# Fitting a nanobody to an AraC family transcriptional regulator

The site on this AraC family transcriptional regulator mixes nonpolar patches with acidic and basic side chains, spread over helices, strands and loops. A binder has to cover the greasy surface while accommodating charges of both signs, and any polar group it shields from water needs a new partner. All structures and binding outcomes described here come from computation, not measurement.

Target sequence: MVRNVRAAEFETVPRAVVAVGNDYSAGFEVAPHKHRRGQLLYATCGVMLVGTAAGTWLVPPDQAVWIPPWTVHSMRSTGARLGTRNLFIEPGAIDGLPEDCRVVRITPLMRALVLEAVDLPLEYEADGRGGLIMNLLLHELRSLPVQPMNLPMPASGLLADLCHEFALAPDPHATIDDWCGRLAMSRRSFTRAFRTETGLSFAQWRQRACLFAAMPRLGRGEAVTSVALDLGYDSVAAFTTMFRRLLGDAPSRYFRQVADGHWPAAQA

Starting nanobody: QLQLVESGGGLVQAGGSMRLSCAASRNVFFATMGWHRQAPGKQRELVAKIWSGDTNYADSVKGRFTISRDNTKNTVYLQMNSLKVEDTAVYYCAAEAEFGPPPYWGQGTQVTVSS

A model of the two together, with the target as the first chain:
């Protein structure tokens, strides 16, 4: 059973886990907000971008993003319909939950648990089947494999400001020398600082910024040629090579898989 | 450096129409773009915004104003119809991130609606 339930409606539910399913039409967006419960946000179909002050995460089917308690976050669909299954978990419900945002791969066991959990009543039997499902789900959450597909942002300062500006208006040809000039840094100091703050080289980070900017337009069905040229790629082939390297498939195949339901489907 | 340049403002009679343009120095097609306005002695307020084709409007302009963008010209527009004296303000183009620094602003263009 799938429902659209506002955070206020479940905030006082006397259970460690609240499981909620949502199905959205194209173009869905959730503005920045926060809540007490940590959240596992799982995409059953469609692709979404999830944003926090620390960066942006790409969440395709078979993956989920963990959002710690009290973390301001937003979400945008990539233009196709979006199916989500959410777990809202009380702080301290189990030891060892991550303290930072991360994308995880949903294992076959975890998928089955989440899909069953969203069909439970909000006040499930704590000492019965529902309680056993939710408890196993909490244990499984701690061990899900991490998937490092994100666009990290520096914490503060002028470097963070330039990264945020770049993400608004990405340019695949942006150079280290231009950024060094704007930051009044040597090339060596810039390269070291950038790697320290983001975990990526400037070239790697620039590529991800361009990819993430492209995703909403591609997901809405805009032609790859148009998106690639609008971003400033020299050719569709250059864009497609980058896309395949980062996401494993050419753009058309990637979005066809999402739309055709080749990803695990919800048992509604 | 991202730069936003507004144009199209001027004097118009109440009930009239006007179209504002915002030309961006870089491709801002992937950002949230908005129009804000500031009447003399008042705080700057959101008028309209557009993200990935989705639009949102202040209540005071719904049904009268339309925000749009032209991918080929890297330009965002505000079509203003049925203008009222209350719409008199300096109109600013903005590019916004959801998190991080404040919006990037243009220099503004004056719109004056006479009775």
């Amino acid at each position: 059973m799938v429902r659209n339930v506002r955070a206020a409606e479940f905030e006082t539910v006397p259970r460690a886990v609240v499981a909620v399913g949502n199905d959205y039409s194209a173009g869905f967006e959730v503005a920045p907000h926060k809540h007490r419960r940590g959240q596992l946000l799982y995409a059953t179909c469609g692709v979404m971008l999830v944003g926090t002050a620390a960066g942006t995460w790409l969440v395709p089917p078979d993956q989920a993003v963990w959002i710690p308690p009290w973390t301001v976050h937003s979400m945008r669909s990539t233009g196709a319909r979006l199916g989500t299954r959410n777990l809202f978990i009380e702080p301290g419900a189990i030891d060892g939950l991550p303290e930072d945002c991360r994308v995880v791969r949903i294992t076959p066991l975890m998928r089955a648990l989440v899909l069953e959990a969203v069909d439970l009543p909000l006040e499930y039997e704590a000492d019965g089947r529902g309680g056993l499902i939710m408890n196993l789900l909490l244990h499984e959450l701690r061990s899900l494999p991490v998937q490092p597909m994100n666009l990290p942002m520096p914490a503060s300062g002028l470097l963070a400001d330039l990264c945020h500006e770049f993400a608004l208006a990405p340019d695949p040809h942006a150079t280290i020398d231009d950024w060094c000039g704007r930051l009044a840094m040597s090339r060596r100091s810039f390269t070291r600082a950038f790697r320290t703050e983001t975990g990526l080289s400037f070239a790697q980070w620039r590529q991800r910024a361009c990819l993430f900017a492209a995703m909403p337009r591609l997901g809405r069905g805009e032609a790859v040629t148009s998106v690639a040229l609008d971003l400033g790629y020299d050719s569709v082939a250059a864009f497609t090579t980058m896309f395949r390297r980062l996401l494993g498939d050419a753009p058309s195949r990637y979005f066809r898989q999402v739309a055709d339901g080749h990803w695990p489907a919800a048992q509604a | 450096q991202l730069q936003l340049v507004e144009s199209g403002g001027g004097l118009v009679q109440a009930g009239g129409s006007m179209r504002l343009s915002c030309a961006a120095s870089r491709n801002v097609f992937f950002a949230t773009m908005g129009w804000h306005r500031q009447a003399p002695g008042k705080q700057r307020e959101l008028v309209a915004k557009i993200w990935s084709g989705d639009t949102n409007y202040a209540d005071s302009v719904k049904g009268r104003f339309t925000i749009s963008r032209d991918n080929t010209k890297n330009t965002v527009y505000l079509q203003m119809n049925s203008l009222k004296v209350e719409d008199t303000a300096v109109y600013y183009c903005a590019a916004e991130a959801e998190f991080g620094p404040p919006p990037y602003w243009g220099q503004g263009t004056q719109v004056t609606v006479s009775s």

Residues are numbered sequentially along each chain, not by an antibody scheme. Each variant is made from, and compared with, the working design, meaning the best nanobody so far.

## CDR1 and the target's helices

The first variant makes the change Phe29Ala in CDR1, and predicted affinity is much higher. The phenylalanine only grazes target Arg217, and alanine makes similarly light contact with target Arg217 and Asp230. The gains appear elsewhere: binder Phe30 reaches target Val227, and binder Arg26 forms a salt bridge with target Glu165, though it also nears the like charge of target Arg182. Binder Phe99 loses a backbone hydrogen bond to target His164.

Removing a bulky, little-used ring probably lets the loop settle more favorably. This variant becomes the working design.

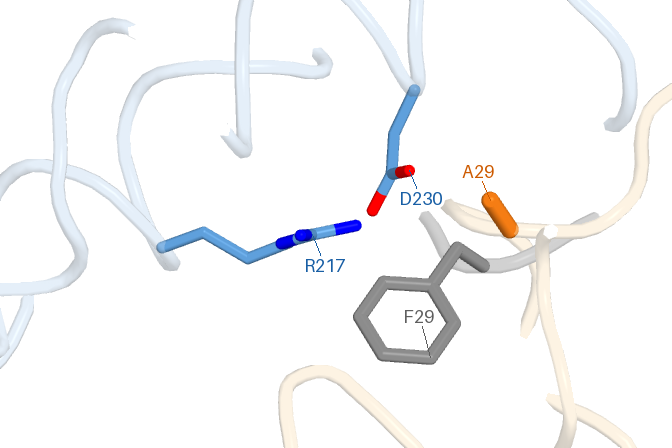
Phe29Ala beside target Arg217 and Asp230, with the old side chain in gray, the new one in orange and target residues in blue. Dashes in these pictures mark polar contacts in a single prediction; some don't hold up in repeat predictions, and the text doesn't count them.

Pairing Phe30Tyr with Tyr104His gives much lower predicted affinity. In the working design, Phe30 nestles among target Ala213, Ala214, Arg217, Val227, Asp230 and Leu231, while Tyr104 in CDR3 rests on target Glu165 and Leu168. The variant cannot be placed reliably on the target, so its contacts are unknown. A hydroxyl may be costly in the largely nonpolar space around Phe30, but either change could be responsible.

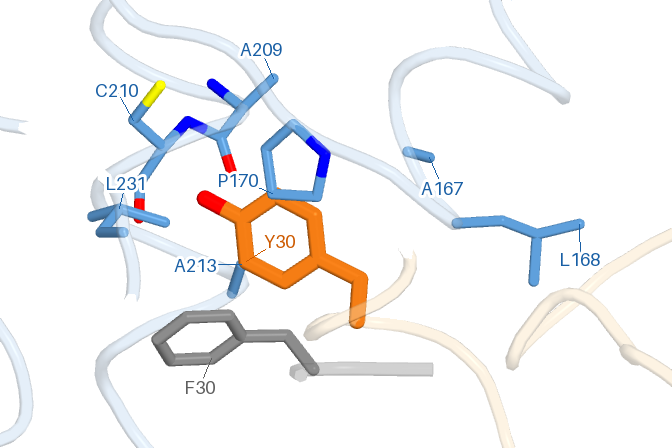
Phe30Tyr overlaid on the working design's pose, near target Leu168, Pro170, Ala213 and Leu231.

With Asn27Asp and Phe30Leu together, predicted affinity is again much lower. Binder Asn27 normally hydrogen bonds to the backbone of target Asp230, next to the Phe30 patch. Leucine stays nonpolar but lacks the ring's broad face, and aspartate adds a charge. No dependable binding arrangement emerges to show which matters more.

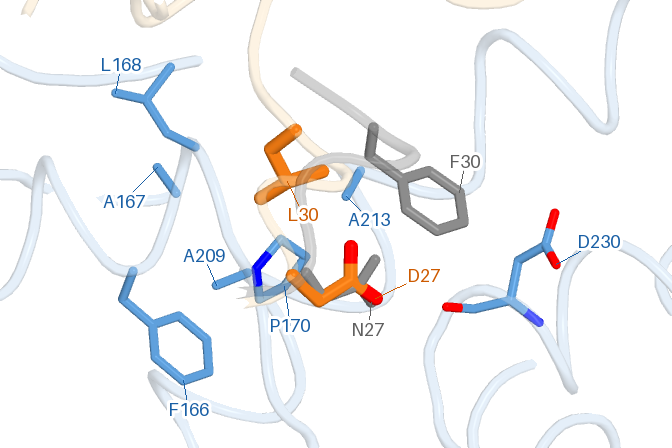
Asn27Asp and Phe30Leu overlaid on the working design's pose, near target Pro170, Ala213 and Asp230.

Asn27Asp alone also leaves predicted affinity much lower, so this change needs no help from Phe30Leu to do harm. The modelled complex is uncertain, but chemistry suggests a reason. Asparagine can donate a hydrogen bond to a backbone carbonyl, whereas aspartate cannot, and it would also bring a negative charge close to target Asp230.

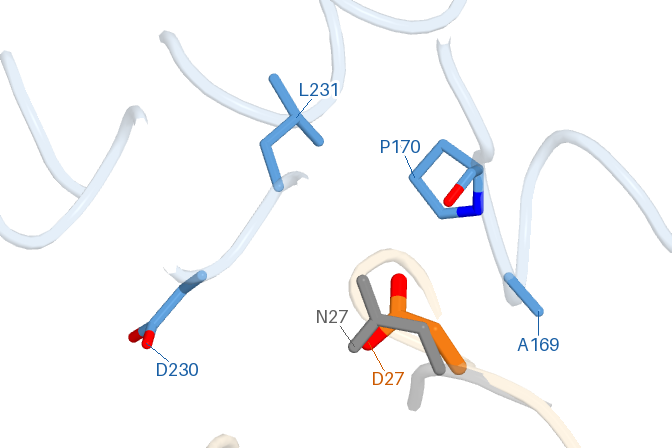
Asn27Asp overlaid on the working design's pose, beside target Ala169, Pro170, Asp230 and Leu231.

The next variant combines Arg26Val in CDR1 with Gly100Tyr in CDR3, and its predicted affinity is lower. Valine contacts target Ala169, giving up the salt bridge to target Glu165 while escaping the like charge of target Arg182. Where glycine only brushes target His164, tyrosine lies against it and hydrogen bonds to target Asp161, but binder Pro101 loses its own contact with that histidine. The new interactions apparently do not repay the lost ones, though the two changes cannot be separated.

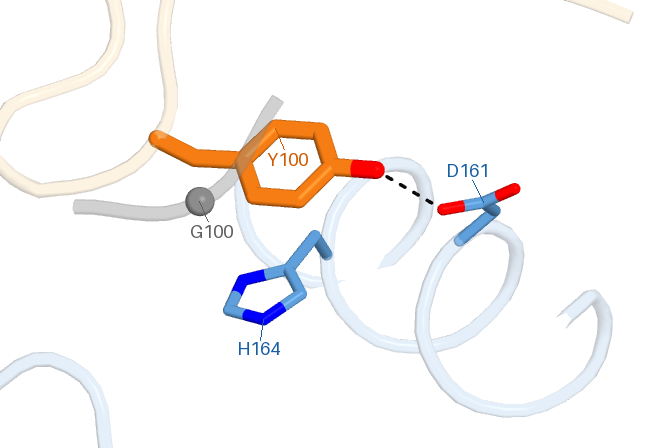
Gly100Tyr with target Asp161 and His164.

Reversing a charge with Arg26Glu makes predicted affinity much lower, and the nanobody's placement becomes uncertain. Glutamate might seem a good match for target Arg182, but it would face target Glu165 with repulsion in place of a salt bridge. Together with the valine variant, this suggests that the acidic neighbor matters more.

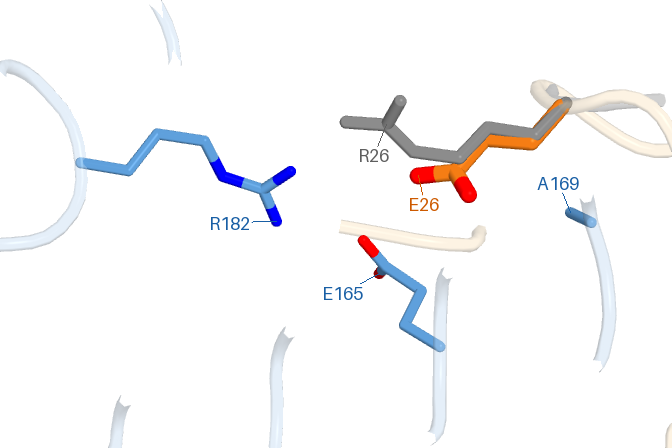
Arg26Glu overlaid on the working design's pose, near target Glu165, Ala169 and Arg182.

For Ala29Ser with Phe30Leu, predicted affinity is far lower. Serine adds a hydroxyl where alanine lightly touches target Arg217 and Asp230, and leucine replaces the ring that spans the adjoining patch. There is no trustworthy model of the new contacts. Both variants containing Leu30 fare poorly, which fits a need for phenylalanine, but neither isolates that change.

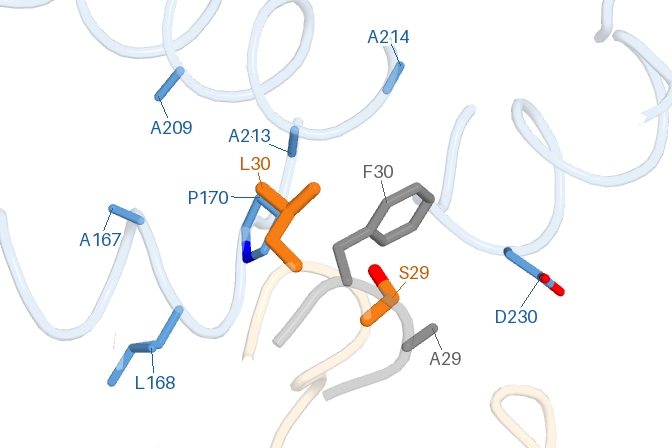
Ala29Ser and Phe30Leu overlaid on the working design's pose, near target Ala213, Ala214 and Asp230.

Ala31Asn, further along CDR1, gives much lower predicted affinity. The alanine methyl group sits against target Leu168, a simple nonpolar match. Asparagine is plausibly too large or too polar for this spot, although the variant's position is too uncertain to tell.

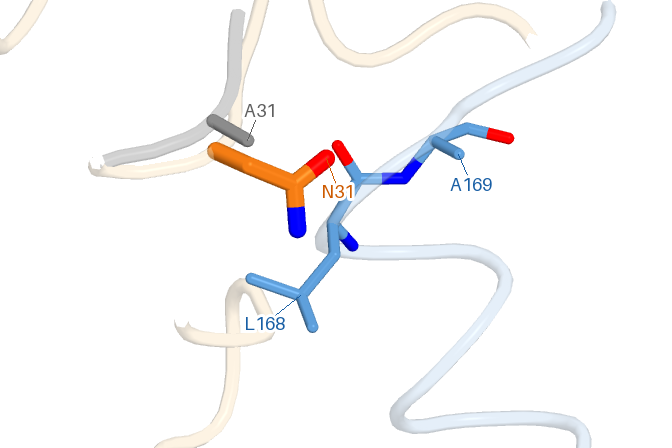
Ala31Asn overlaid on the working design's pose, beside target Leu168 and Ala169.

## The surfaces around target Arg220 and Leu168

In CDR2, Gly53Tyr leaves predicted affinity about the same. Glycine makes only glancing contact with target Arg220. Tyrosine leans on target Glu222, but binder Ser52 loses its backbone hydrogen bond to target Arg220. The gain and loss may cancel, and the working design keeps Gly53.

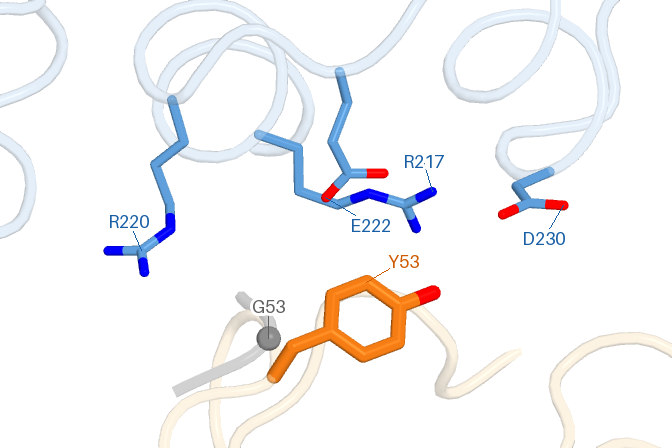
Gly53Tyr among target Arg217, Arg220, Glu222 and Asp230.

With Trp51His and Tyr104Ser, predicted affinity is also essentially unchanged. Tryptophan lies against target Glu29 in the working design, whereas histidine contacts target Pro216 and Arg76 and hydrogen bonds to the latter. Serine gives up the tyrosine's contacts with target Glu165 and Leu168. Binder Leu2 also loses its packing against target Glu165, and binder Glu98 comes near the like charge of target Glu29. A better fit at position 51 could be offsetting a loss at 104, or both changes could matter little. Neither is carried forward.

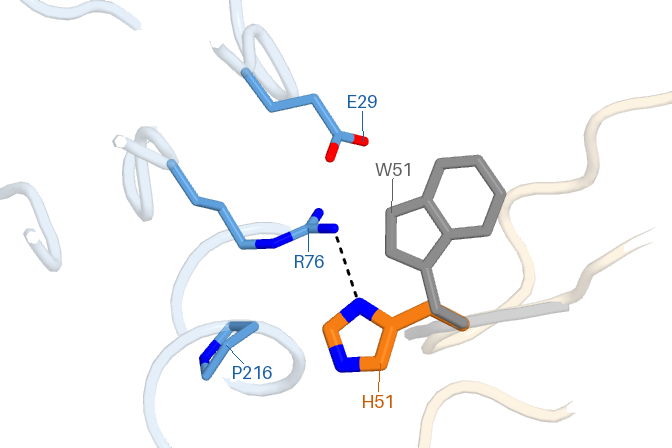
Trp51His with target Glu29, Arg76 and Pro216.

Two CDR3 changes, Pro101Ser and Tyr104Met, together lower predicted affinity. Serine keeps the proline's contact with target His164 and adds a hydrogen bond, while methionine retains target Leu168 but not Glu165. Binder Leu2 gains contact with target Leu168, and binder Trp51 with target Arg217 and Arg220.

Against that, binder Ala31 leaves target Leu168, binder Phe99 leaves target Ala53, and binder Glu98 loses its hydrogen bond to target Ser74. Replacing a rigid proline may loosen the loop, but methionine could also drive the shift.

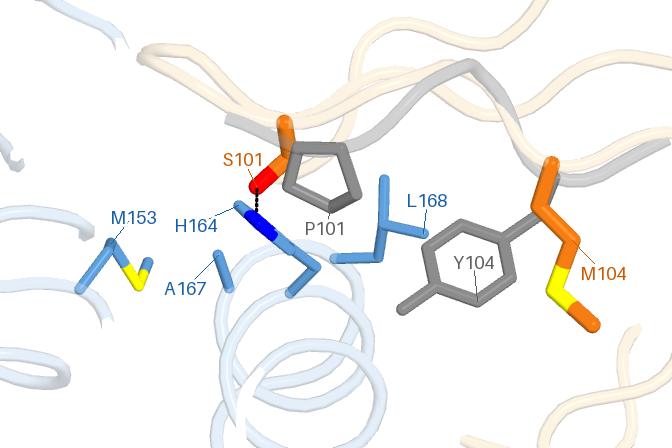
Pro101Ser and Tyr104Met near target His164, Ala167 and Leu168, with the working design overlaid on the variant's pose.

Back in CDR1, Val28Phe makes predicted affinity much lower. Either side chain only skims target Leu168, so the larger ring adds little. Meanwhile target Glu165 loses both its salt bridge with binder Arg26 and its hydrogen bond to the backbone of binder Leu2, and binder Phe30 slips off target Ala214. The extra bulk seems to displace its neighbors, and a new salt bridge between binder Glu98 and target Arg76 does not compensate.

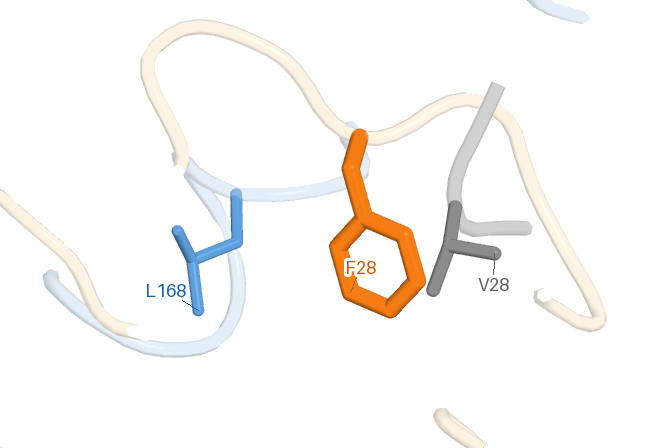
Val28Phe beside target Leu168.

When CDR2 carries Ser52Arg, predicted affinity is far lower. The serine's backbone hydrogen bonds to target Arg220, while the variant has no reliably modelled position. A long, positive side chain probably suffers crowding or repulsion near target Arg76, Arg217 and Arg220.

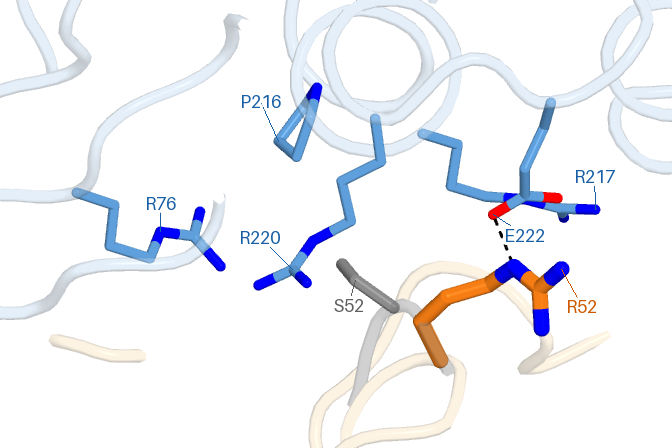
Ser52Arg with target Arg76, Pro216, Arg217, Arg220 and Glu222.

## The CDR3 pocket and the CDR2 patch

Phe99His, in CDR3, has lower predicted affinity than the working design. Phenylalanine fills a pocket formed by target Pro32, Gly51, Thr52, Ala53, Val72, His73 and Ser74. Histidine stays there and hydrogen bonds to target Ser74 and the backbone of target Gly51, but no longer reaches target Ala53 or Val72. Nonpolar coverage appears to be worth more than these bonds, perhaps because they only replace bonds to water.

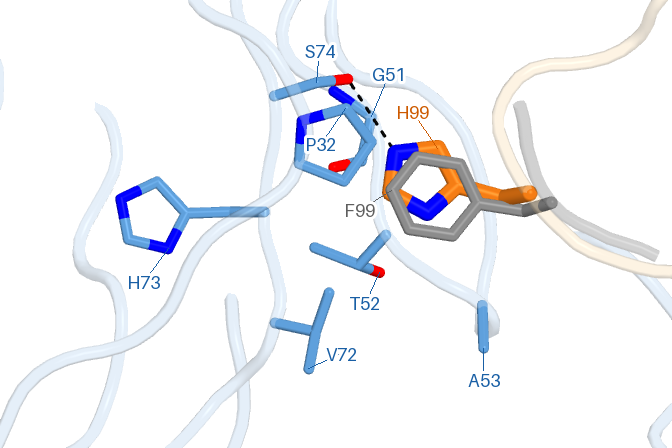
Phe99His among target Pro32, Gly51, Thr52, Ala53, Val72, His73 and Ser74.

With Phe99Ser at the same position, predicted affinity is much lower. Serine makes only faint contact with target Gly51, Gly55 and His164, and binder Glu98 loses its hydrogen bond to target Ser74. The order of phenylalanine, then histidine, then serine suggests that this pocket rewards being filled.

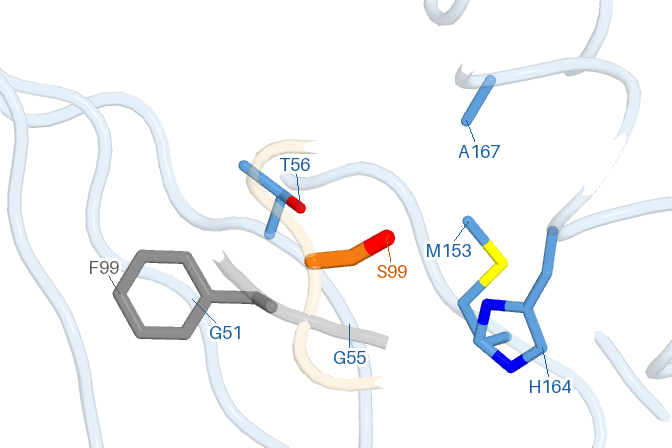
Phe99Ser near target Gly51, Gly55 and His164, with the working design overlaid on the variant's pose.

Combining Trp51Phe in CDR2 with Pro102Arg in CDR3 gives higher predicted affinity. The smaller ring trades contact with target Glu29 for a seat against target Pro216 and Arg217. Binder Ser52 exchanges its backbone hydrogen bond for side-chain bonds to target Arg220 and Glu222, and binder Pro101 gains contact with target Asp161.

Neither proline nor arginine at binder position 102 touches the target consistently. The contacts therefore point toward Phe51, but an effect of Arg102 on loop shape or charge cannot be excluded. Both changes enter the working design.

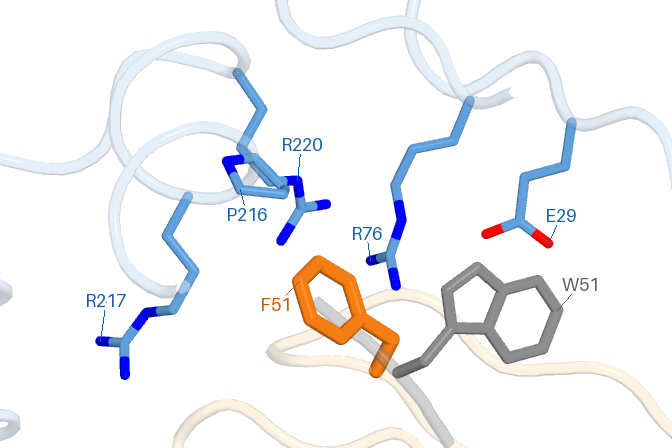
Trp51Phe with target Glu29, Arg76, Pro216, Arg217 and Arg220.

On that background, Glu98Tyr with Arg102Glu makes predicted affinity much lower. Binder Glu98 lies against target Pro32 and hydrogen bonds to target Ser74, while binder Arg102 has no steady partner. Tyrosine may not fit at the pocket's rim, or the charge reversal may act indirectly. Without a credible model of the complex, the cause stays open.

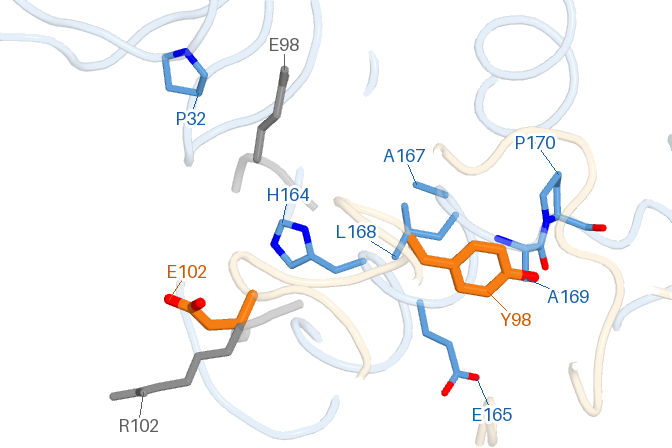
Glu98Tyr and Arg102Glu overlaid on the working design's pose, near target Pro32, His164, Glu165 and Leu168.

## The interface as a whole

The best design overall carries Phe29Ala, Trp51Phe and Pro102Arg. Its predicted affinity is much higher than that of the starting nanobody, and its interface is modelled with confidence.

Final nanobody: QLQLVESGGGLVQAGGSMRLSCAASRNVAFATMGWHRQAPGKQRELVAKIFSGDTNYADSVKGRFTISRDNTKNTVYLQMNSLKVEDTAVYYCAAEAEFGPRPYWGQGTQVTVSS

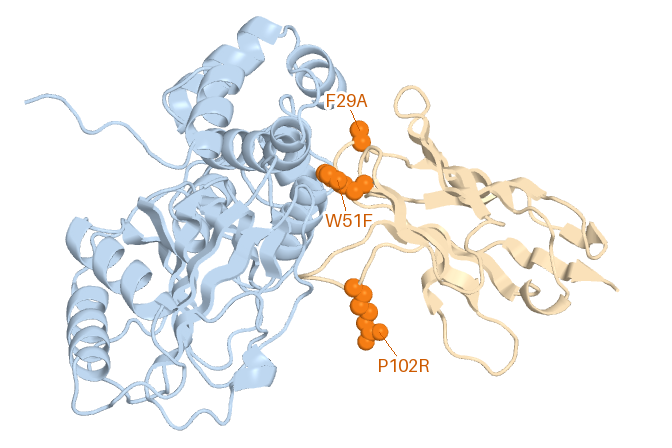
The final complex, with the target in pale blue, the binder in pale orange and the side chains changed by Phe29Ala, Trp51Phe and Pro102Arg as orange spheres.

The predictions favor a binder anchored by two nonpolar rings: Phe99 in the pocket between target Pro32, Ala53 and Val72, and Phe30 against the helical patch around target Ala213, Val227 and Leu231. The case for Phe99 is more direct, since Phe30 is only ever changed alongside another residue. Binder position 51 accepts several rings, with phenylalanine against target Pro216 and Arg217 doing best when accompanied by Arg102.

Around these anchors, the favored polar groups are specific. Binder Arg26 supplies a positive charge for target Glu165, and binder Asn27 a neutral amide for the backbone of target Asp230. Binder Ser52 and Asp54 offer a small hydroxyl and a negative charge to target Arg220, while binder Glu98 hydrogen bonds to target Ser74.

The predictions also favor compact CDR1 side chains: Val28, Ala31 and Ala29, whose backbone hydrogen bonds to target Arg217 in the final model. They argue against added bulk at those positions, acids at binder positions 26 and 27, arginine at 52, and smaller polar residues at 99. On this surface, an extra hydrogen bond tends not to raise predicted affinity when existing packing is lost along with it.